The target is Autophagy-related protein from Steinernema carpocapsae.

Target sequence: MSSPASSTTVAEKKPYKERYSLEKRQAKARNVLHGHSVHVPVVCEKASGSRLEHLKQDCYKVASNITIGTFLVIIRERLSLTEDEAIFLFAKNAIMSTTKTMAEVYDEFKDEEDGFLYLTYQEESVYGQ

Starting binder sequence: MSRKSRRLLRRLIRILEENPQTRKGRKFLRFVKRILREGDSDMTDAEVRKIAETVYRLFEEPI

Structure prediction before any mutation:
């Protein structure tokens, strides 16, 4: 029986860490870091309490010299958000300043086990639920 | 070309100017500036979105 996608749409969207083994995650992060490009490995996922759509892809290599603000512009475009819709990025429950570079955020918040930077996105109205 | 697409093109210019460029990035910057300057381009909103995706891939790529 093909399970209906709707039965667990929110609850069964498994985090990246649950979909891929530590070894695979480590290998992917190493490939980004050793590629002689100035990129950092990033996982960007919807926050569990958010009503936003999931991104089609959650794992990225990102130029280390762009800001969180520039990265947000790209994420907003991928989510087809309007100018009225504010979203924020979080790492380890801390809100990310849009003026920090991806390199700065990576150095401060990277996952020490696998080498990825984990970010989540969420809409402004978190408190209104 | 719609107002929404013009705003997107201006946003792309800002991103390209704010981030140090490769040769490819500089070519895209000139191209986008030309489209916006001409004003009456027959470029569709879908074509502008394809340009945006190409520019964004200079800075991030799914893996």
């Amino acid at each position: 029986m093909s399970s209906p996608a709707s039965s667990t749409t929110v609850a069964e969207k498994k985090p990246y860490k649950e979909r891929y083994s530590l070894e695979k995650r480590q290998a992917k992060a190493r490939n980004v870091l050793h590629g002689h490009s100035v990129h950092v490995p990033v996982v960007c996922e919807k926050a569990s309490g958010s009503r936003l759509e999931h991104l089609k892809q959650d794992c990225y290599k990102v130029a280390s010299n762009i800001t969180i603000g520039t990265f947000l512009v790209i994420i907003r475009e991928r989510l087809s958000l309007t100018e009225d819709e504010a979203i924020f990025l979080f790492a380890k429950n801390a809100i990310m300043s849009t003026t920090k570079t991806m390199a700065e955020v990576y150095d401060e918040f990277k996952d020490e086990e696998d080498g990825f930077l984990y970010l989540t996105y969420q809409e402004e109205s978190v408190y209104g639920q | 070309m719609s107002r929404k697409s013009r705003r997107l093109l201006r946003r792309l210019i800002r991103i390209l100017e704010e981030n140090p460029q490769t040769r490819k990035g500089r070519k895209f910057l000139r191209f986008v500036k030309r489209i916006l300057r001409e004003g009456d381009s027959d470029m569709t909103d879908a074509e502008v979105r394809k340009i945006a995706e190409t520019v964004y891939r200079l800075f991030e790529e799914p893996i």

Every structure and effect on binding here is a computed prediction, presumably a sensible guess, but never measured.

What happens when the binder's last residue becomes serine, in I63S? The variant is expected to be a much weaker binder than the starting design, our reference until something improves on it. Binder I63 rests against target C59, Y60 and K61, and its backbone hydrogen-bonds to target C59 and K28. With serine, the binder cannot be placed reliably, which suggests that those backbone bonds need support from a hydrophobic side chain.

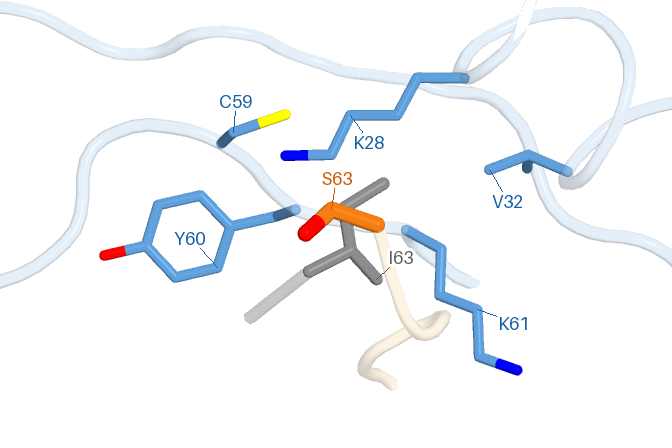
I63S laid onto the reference's pose near target K28, C59, Y60 and K61, with the old side chain gray, the new one orange and target residues blue. Only one of the repeated predictions is pictured each time, with dashes for its possible hydrogen bonds; the text follows the consensus of the predictions, so the two can differ.

Does a longer polar side chain, I63Q, behave differently? It too is predicted to make a much weaker binder, with no dependable position on the target. Glutamine has more reach than serine, but its amide is probably a poor substitute for isoleucine's branched hydrocarbon against the target strand.

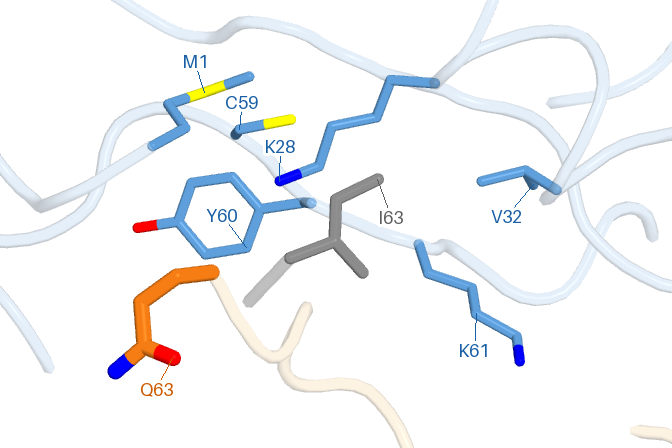
I63Q with target K28, V32, C59, Y60 and K61.

What about F59M, in the binder's third helix? A weaker binder is expected. In the reference, F59 leans on target I66 and shares a backbone hydrogen bond with target A63. Methionine leaves the binding arrangement uncertain. Although it is also hydrophobic, its flexible chain may not replace the broad, rigid face of a ring.

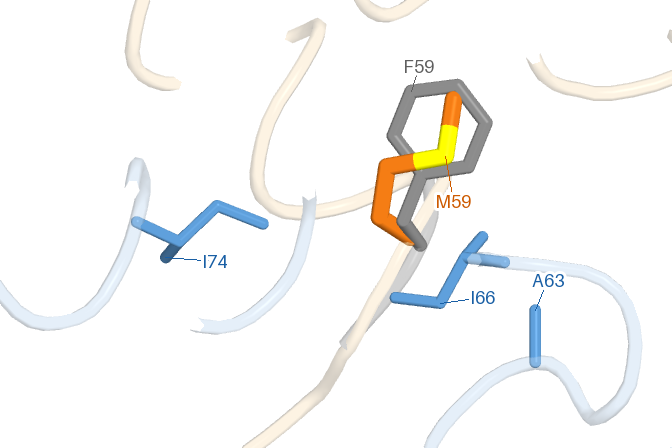
F59M with target A63, I66 and I74.

Suppose E61R reverses a charge in the binder's short strand: what follows? Predicted binding is about the same, and the reference stays. The salt bridge to target K61 disappears, but arginine keeps the backbone hydrogen bond and the packing with that residue. Nearby, binder E60 trades target V62 for F71. The strand pairing apparently matters more here than the charge.

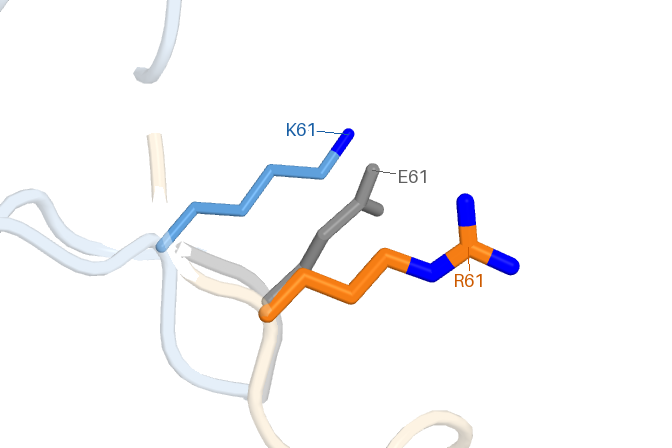
E61R with target K61.

How does the binder respond to P62W and I63L together? This variant is expected to be a weaker binder. The reference sets P62 against target Q57 and Y60, and I63 along target C59 to K61, whereas the variant has no trustworthy placement. Losing proline's rigidity or isoleucine's shape could be responsible, but the pair does not separate them.

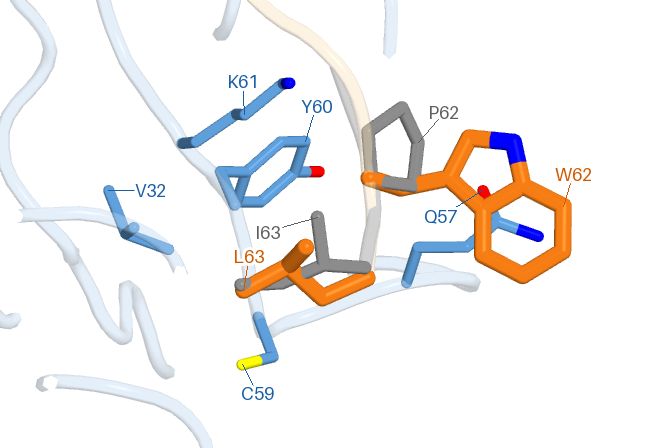
P62W and I63L with target V32, Q57, C59, Y60 and K61.

And if only that proline changes, as in P62I? Again the prediction is a weaker binder, too uncertainly docked to say whether the contacts with target Q57 and Y60 survive. Hydrophobic character alone seems insufficient. Proline restricts the backbone, and may hold the binder's tail in a shape that suits the target strand.

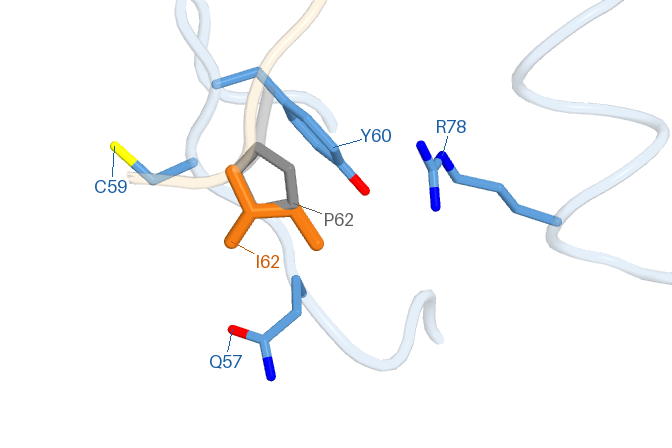
P62I with target Q57, C59, Y60 and R78.

What does adding a hydroxyl to the binder, F59Y, do? The variant is expected to be a stronger binder and becomes the reference. Tyrosine retains the backbone bond to target A63 and the contact with I66. Elsewhere, binder I63 now lies against target K28, and binder E60 shifts from target V62 to F71. Keeping a ring fits the methionine result, though no hydrogen bond from the hydroxyl appears to explain the gain.

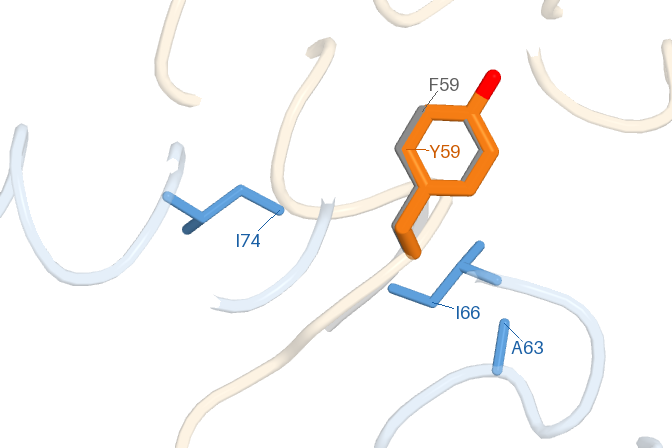
F59Y with target A63, I66 and I74.

How would the binder fare ending in proline, with I63P? It is predicted to be a much weaker binder. Isoleucine touches target K28, C59, Y60 and K61, while the proline variant finds no convincing position. Proline lacks the backbone amide hydrogen, so it plausibly disrupts the pairing with target C59 as well as the side-chain fit.

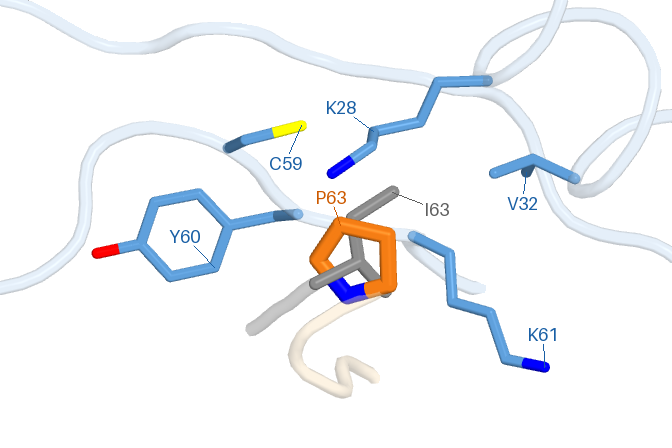
I63P with target K28, V32, C59, Y60 and K61.

Turning to the binder's first helix, what comes of R11Y with I15H? The expectation is a much weaker binder, with an unresolved binding mode. In the reference, both residues meet target V73, and R11 forms a salt bridge with target E77. Tyrosine removes the positive charge and histidine brings polarity to a hydrophobic contact; either or both might be costly.

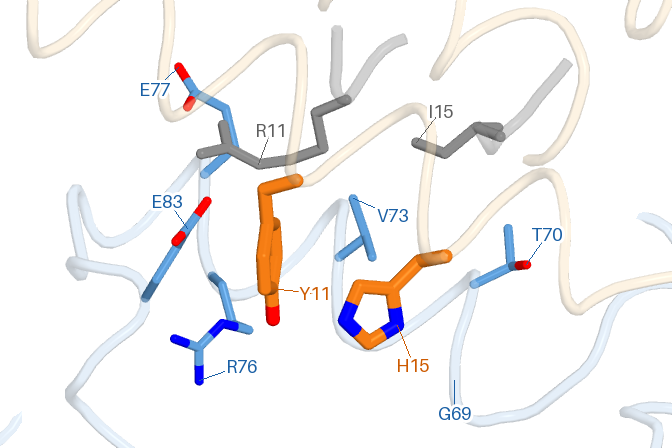
R11Y and I15H with target T70, V73, R76, E77 and E83.

What if the same helix receives just I15L? This is expected to give a stronger binder, and it is carried forward. Isoleucine sits against target V73, whereas leucine only grazes T70, V73 and I74. Binder Y59 gains target I74, binder N19 moves from target I66 to T70, and binder R11 leaves target V73. The benefit may come from how the neighbours settle, since leucine itself makes so little contact.

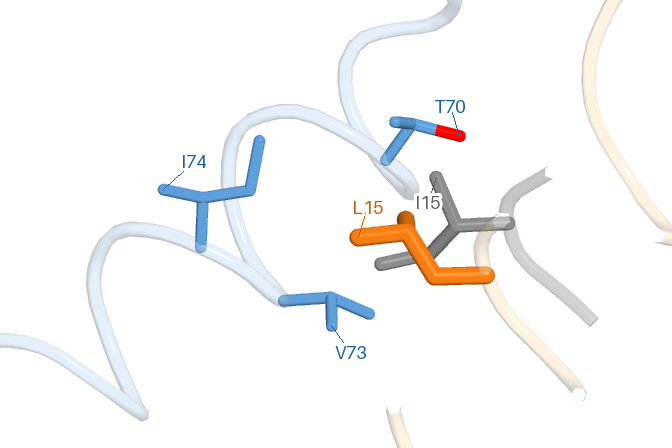
I15L with target T70, V73 and I74.

What is the effect of replacing two binder glutamates, through E53L and E61Y? A much weaker binder is predicted. E53, in the third helix, forms a salt bridge with target R78, while leucine makes no lasting contact. Tyrosine keeps the backbone bond and packing with target K61 but loses that salt bridge. Binder N19 also loses target T70, although binder E60 gains a backbone hydrogen bond to target R78. Since E61R is tolerated, suspicion falls on E53L, but no variant isolates it.

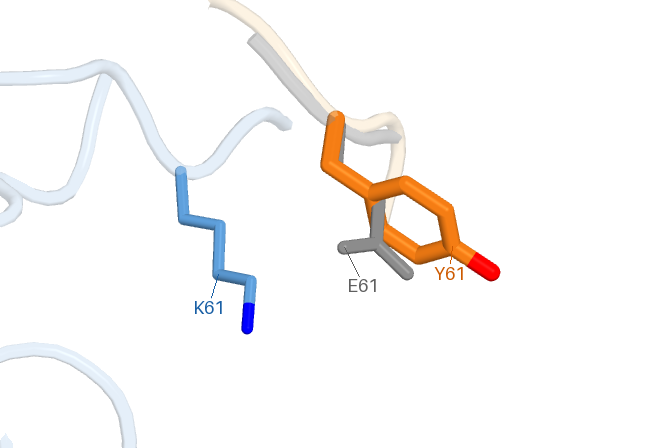
E61Y with target K61.

Where do Y59A and I63L together leave the binder? They are expected to make it a much weaker binder, with no reliable docking. Alanine removes the ring that covers target I66 and I74, and leucine alters the branching beside target C59 to K61. The lost ring is a plausible cause, yet I63L also appears in an earlier unfavourable pair and may contribute.

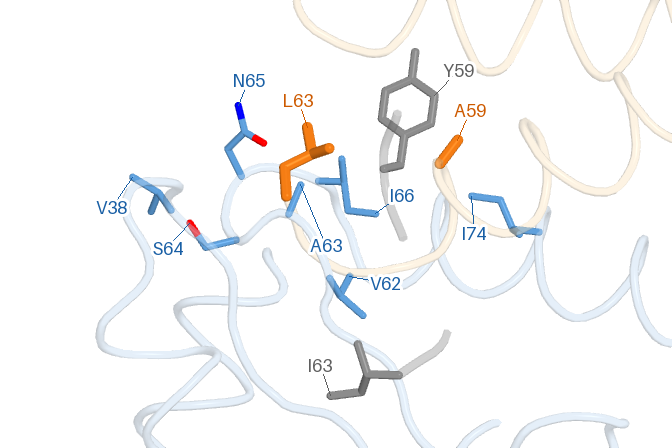
Y59A and I63L laid onto the reference's pose, with target V62, A63, N65, I66 and I74.

With Y59 and L15 now in the binder, does I63S turn out differently? It is still predicted to be a much weaker binder. Isoleucine's contacts with target K28 and C59 to K61 again give way to an uncertain placement. The gains elsewhere do not seem to make this terminal anchor dispensable.

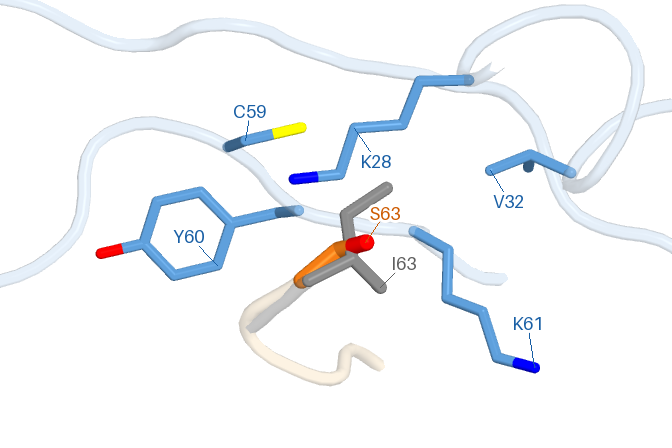
I63S with target K28, V32, C59, Y60 and K61.

What about exchanging two rings in the binder's third helix, Y56H and Y59F? The variant is expected to be a much weaker binder. Histidine still meets target I74 and E77, and phenylalanine keeps target A63, I66 and I74. The visible loss is between binder I63 and target K28, a contact that arrives with F59Y. Undoing that favourable change probably contributes, but the contacts hardly explain so large a drop.

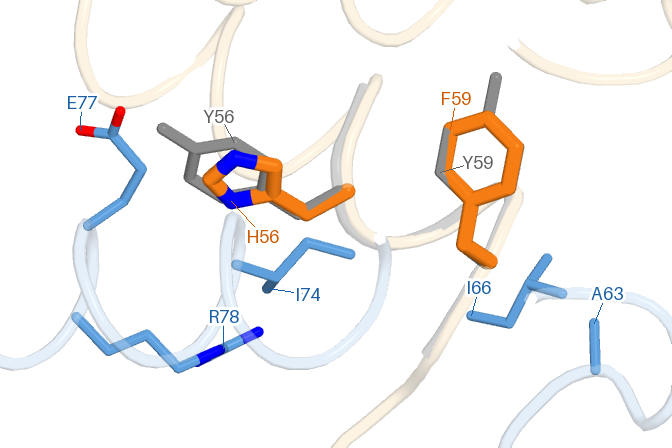
Y56H and Y59F with target A63, I66, I74, E77 and R78.

What happens when E60A shortens a side chain in the binder's strand? The prediction is a stronger binder, which becomes the reference. Glutamate contacts target Y60, F71 and I74 and forms a salt bridge with R78; alanine keeps only F71 and I74. Binder P20 also gains target N65, while binder E61 loses its salt bridge to target K61. Holding a charge against this hydrophobic patch may cost more than the pairing with target R78 repays.

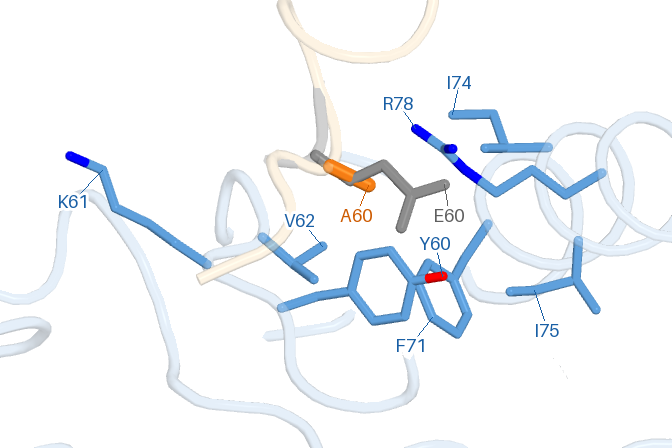
E60A with target Y60, V62, F71, I74 and R78.

How does Y56H fare when its partner in the binder's third helix is T54E? Together they are expected to yield a stronger binder, and both are kept. Position 54 has no persistent target contact before or after, and histidine touches target I74 and E77 just as tyrosine does. The contacts do not explain the gain, and neither change can be credited alone, though histidine is evidently acceptable in this setting.

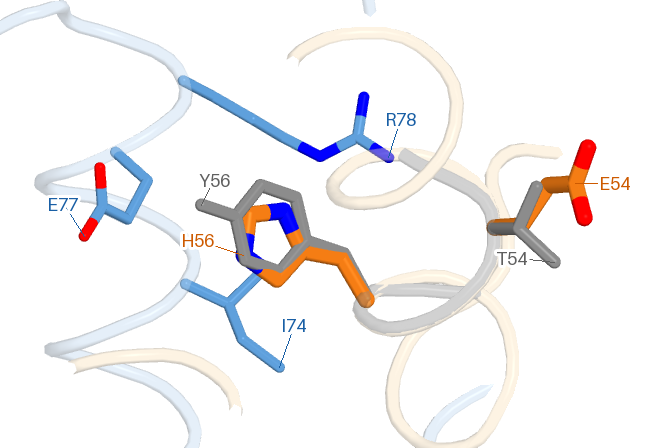
T54E and Y56H with target I74, E77 and R78.

What does a shorter acid do in the binder's strand, with A60D? It is predicted to produce a much weaker binder. Aspartate keeps target F71 and I74, adds Y60, and makes both a salt bridge and a backbone hydrogen bond with R78. Binder E61 even regains its packing and salt bridge with target K61. As with glutamate, the likely cost is stripping water from a carboxylate beside hydrophobic residues, which added contacts need not offset.

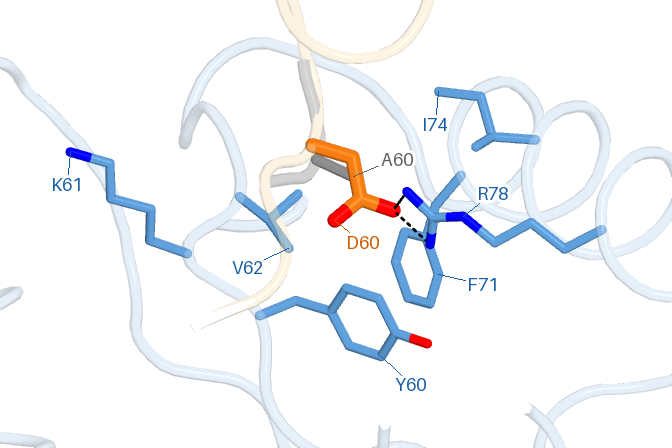
A60D with target Y60, V62, F71, I74 and R78.

And a larger side chain in the binder's first helix, L8F? This variant is expected to be a weaker binder. Leucine only brushes target E77, while phenylalanine presses against it. A nonpolar ring may be an unhelpful neighbour for that charged residue, although the contact alone does not establish the cause.

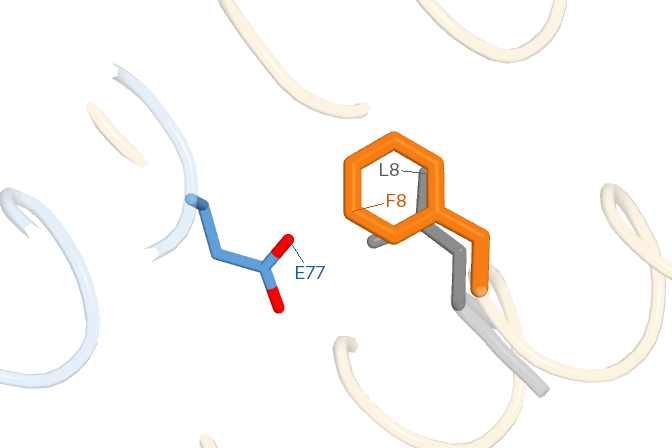
L8F with target E77.

What does a hydrophobic residue bring to the binder's strand, in E61I? Expected binding is essentially unchanged, so the reference keeps glutamate. Isoleucine preserves the backbone bond to target K61 and adds packing there, while binder A60 loses touch with target I74. As with E61R, the position seems to work mainly through its backbone.

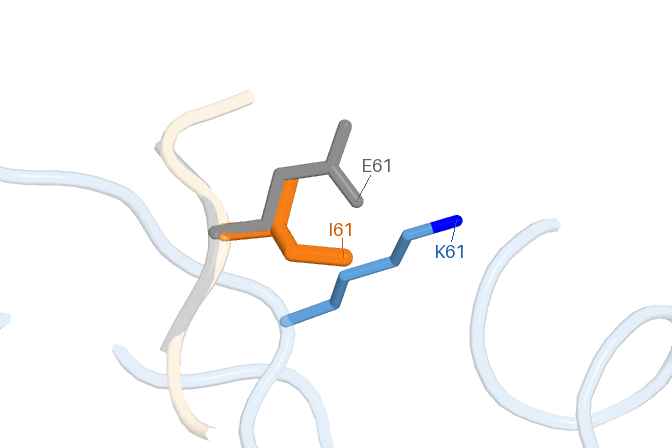
E61I with target K61.

The best design overall carries I15L, T54E, Y56H, F59Y and E60A. It is expected to be a much stronger binder than the starting design, and its interface is modelled with confidence.

Final binder sequence: MSRKSRRLLRRLIRLLEENPQTRKGRKFLRFVKRILREGDSDMTDAEVRKIAEEVHRLYAEPI

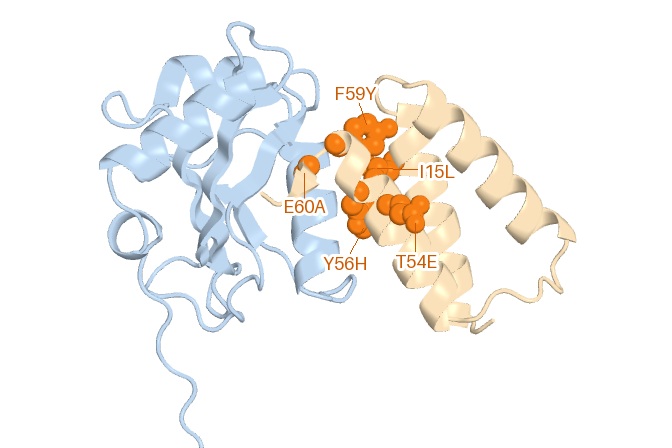
The whole final complex, with the target pale blue, the binder pale orange and side chains that differ from the start as orange spheres.

So what does this target want from a binder? The predictions favour a terminal segment whose backbone pairs with target A63, K61 and C59 through binder positions 59, 61 and 63. Along it, they prefer tyrosine at 59 against target I66 and I74, a small uncharged residue at 60 against target F71 and I74, proline at 62 beside target Q57 and Y60, and isoleucine at 63. Binder position 61 accepts acidic, basic or hydrophobic side chains.

In the binder's helices, the favoured design has leucine at 15 and a ring at 56 against target I74 and E77, with histidine there supported only alongside E54. It also keeps salt bridges from binder R11 to target E77 and from binder E53 to target R78, though neither is tested alone.

The predictions argue against a polar residue or proline at binder position 63, an acid at 60, losing the ring at 59, replacing the proline at 62, and phenylalanine at 8.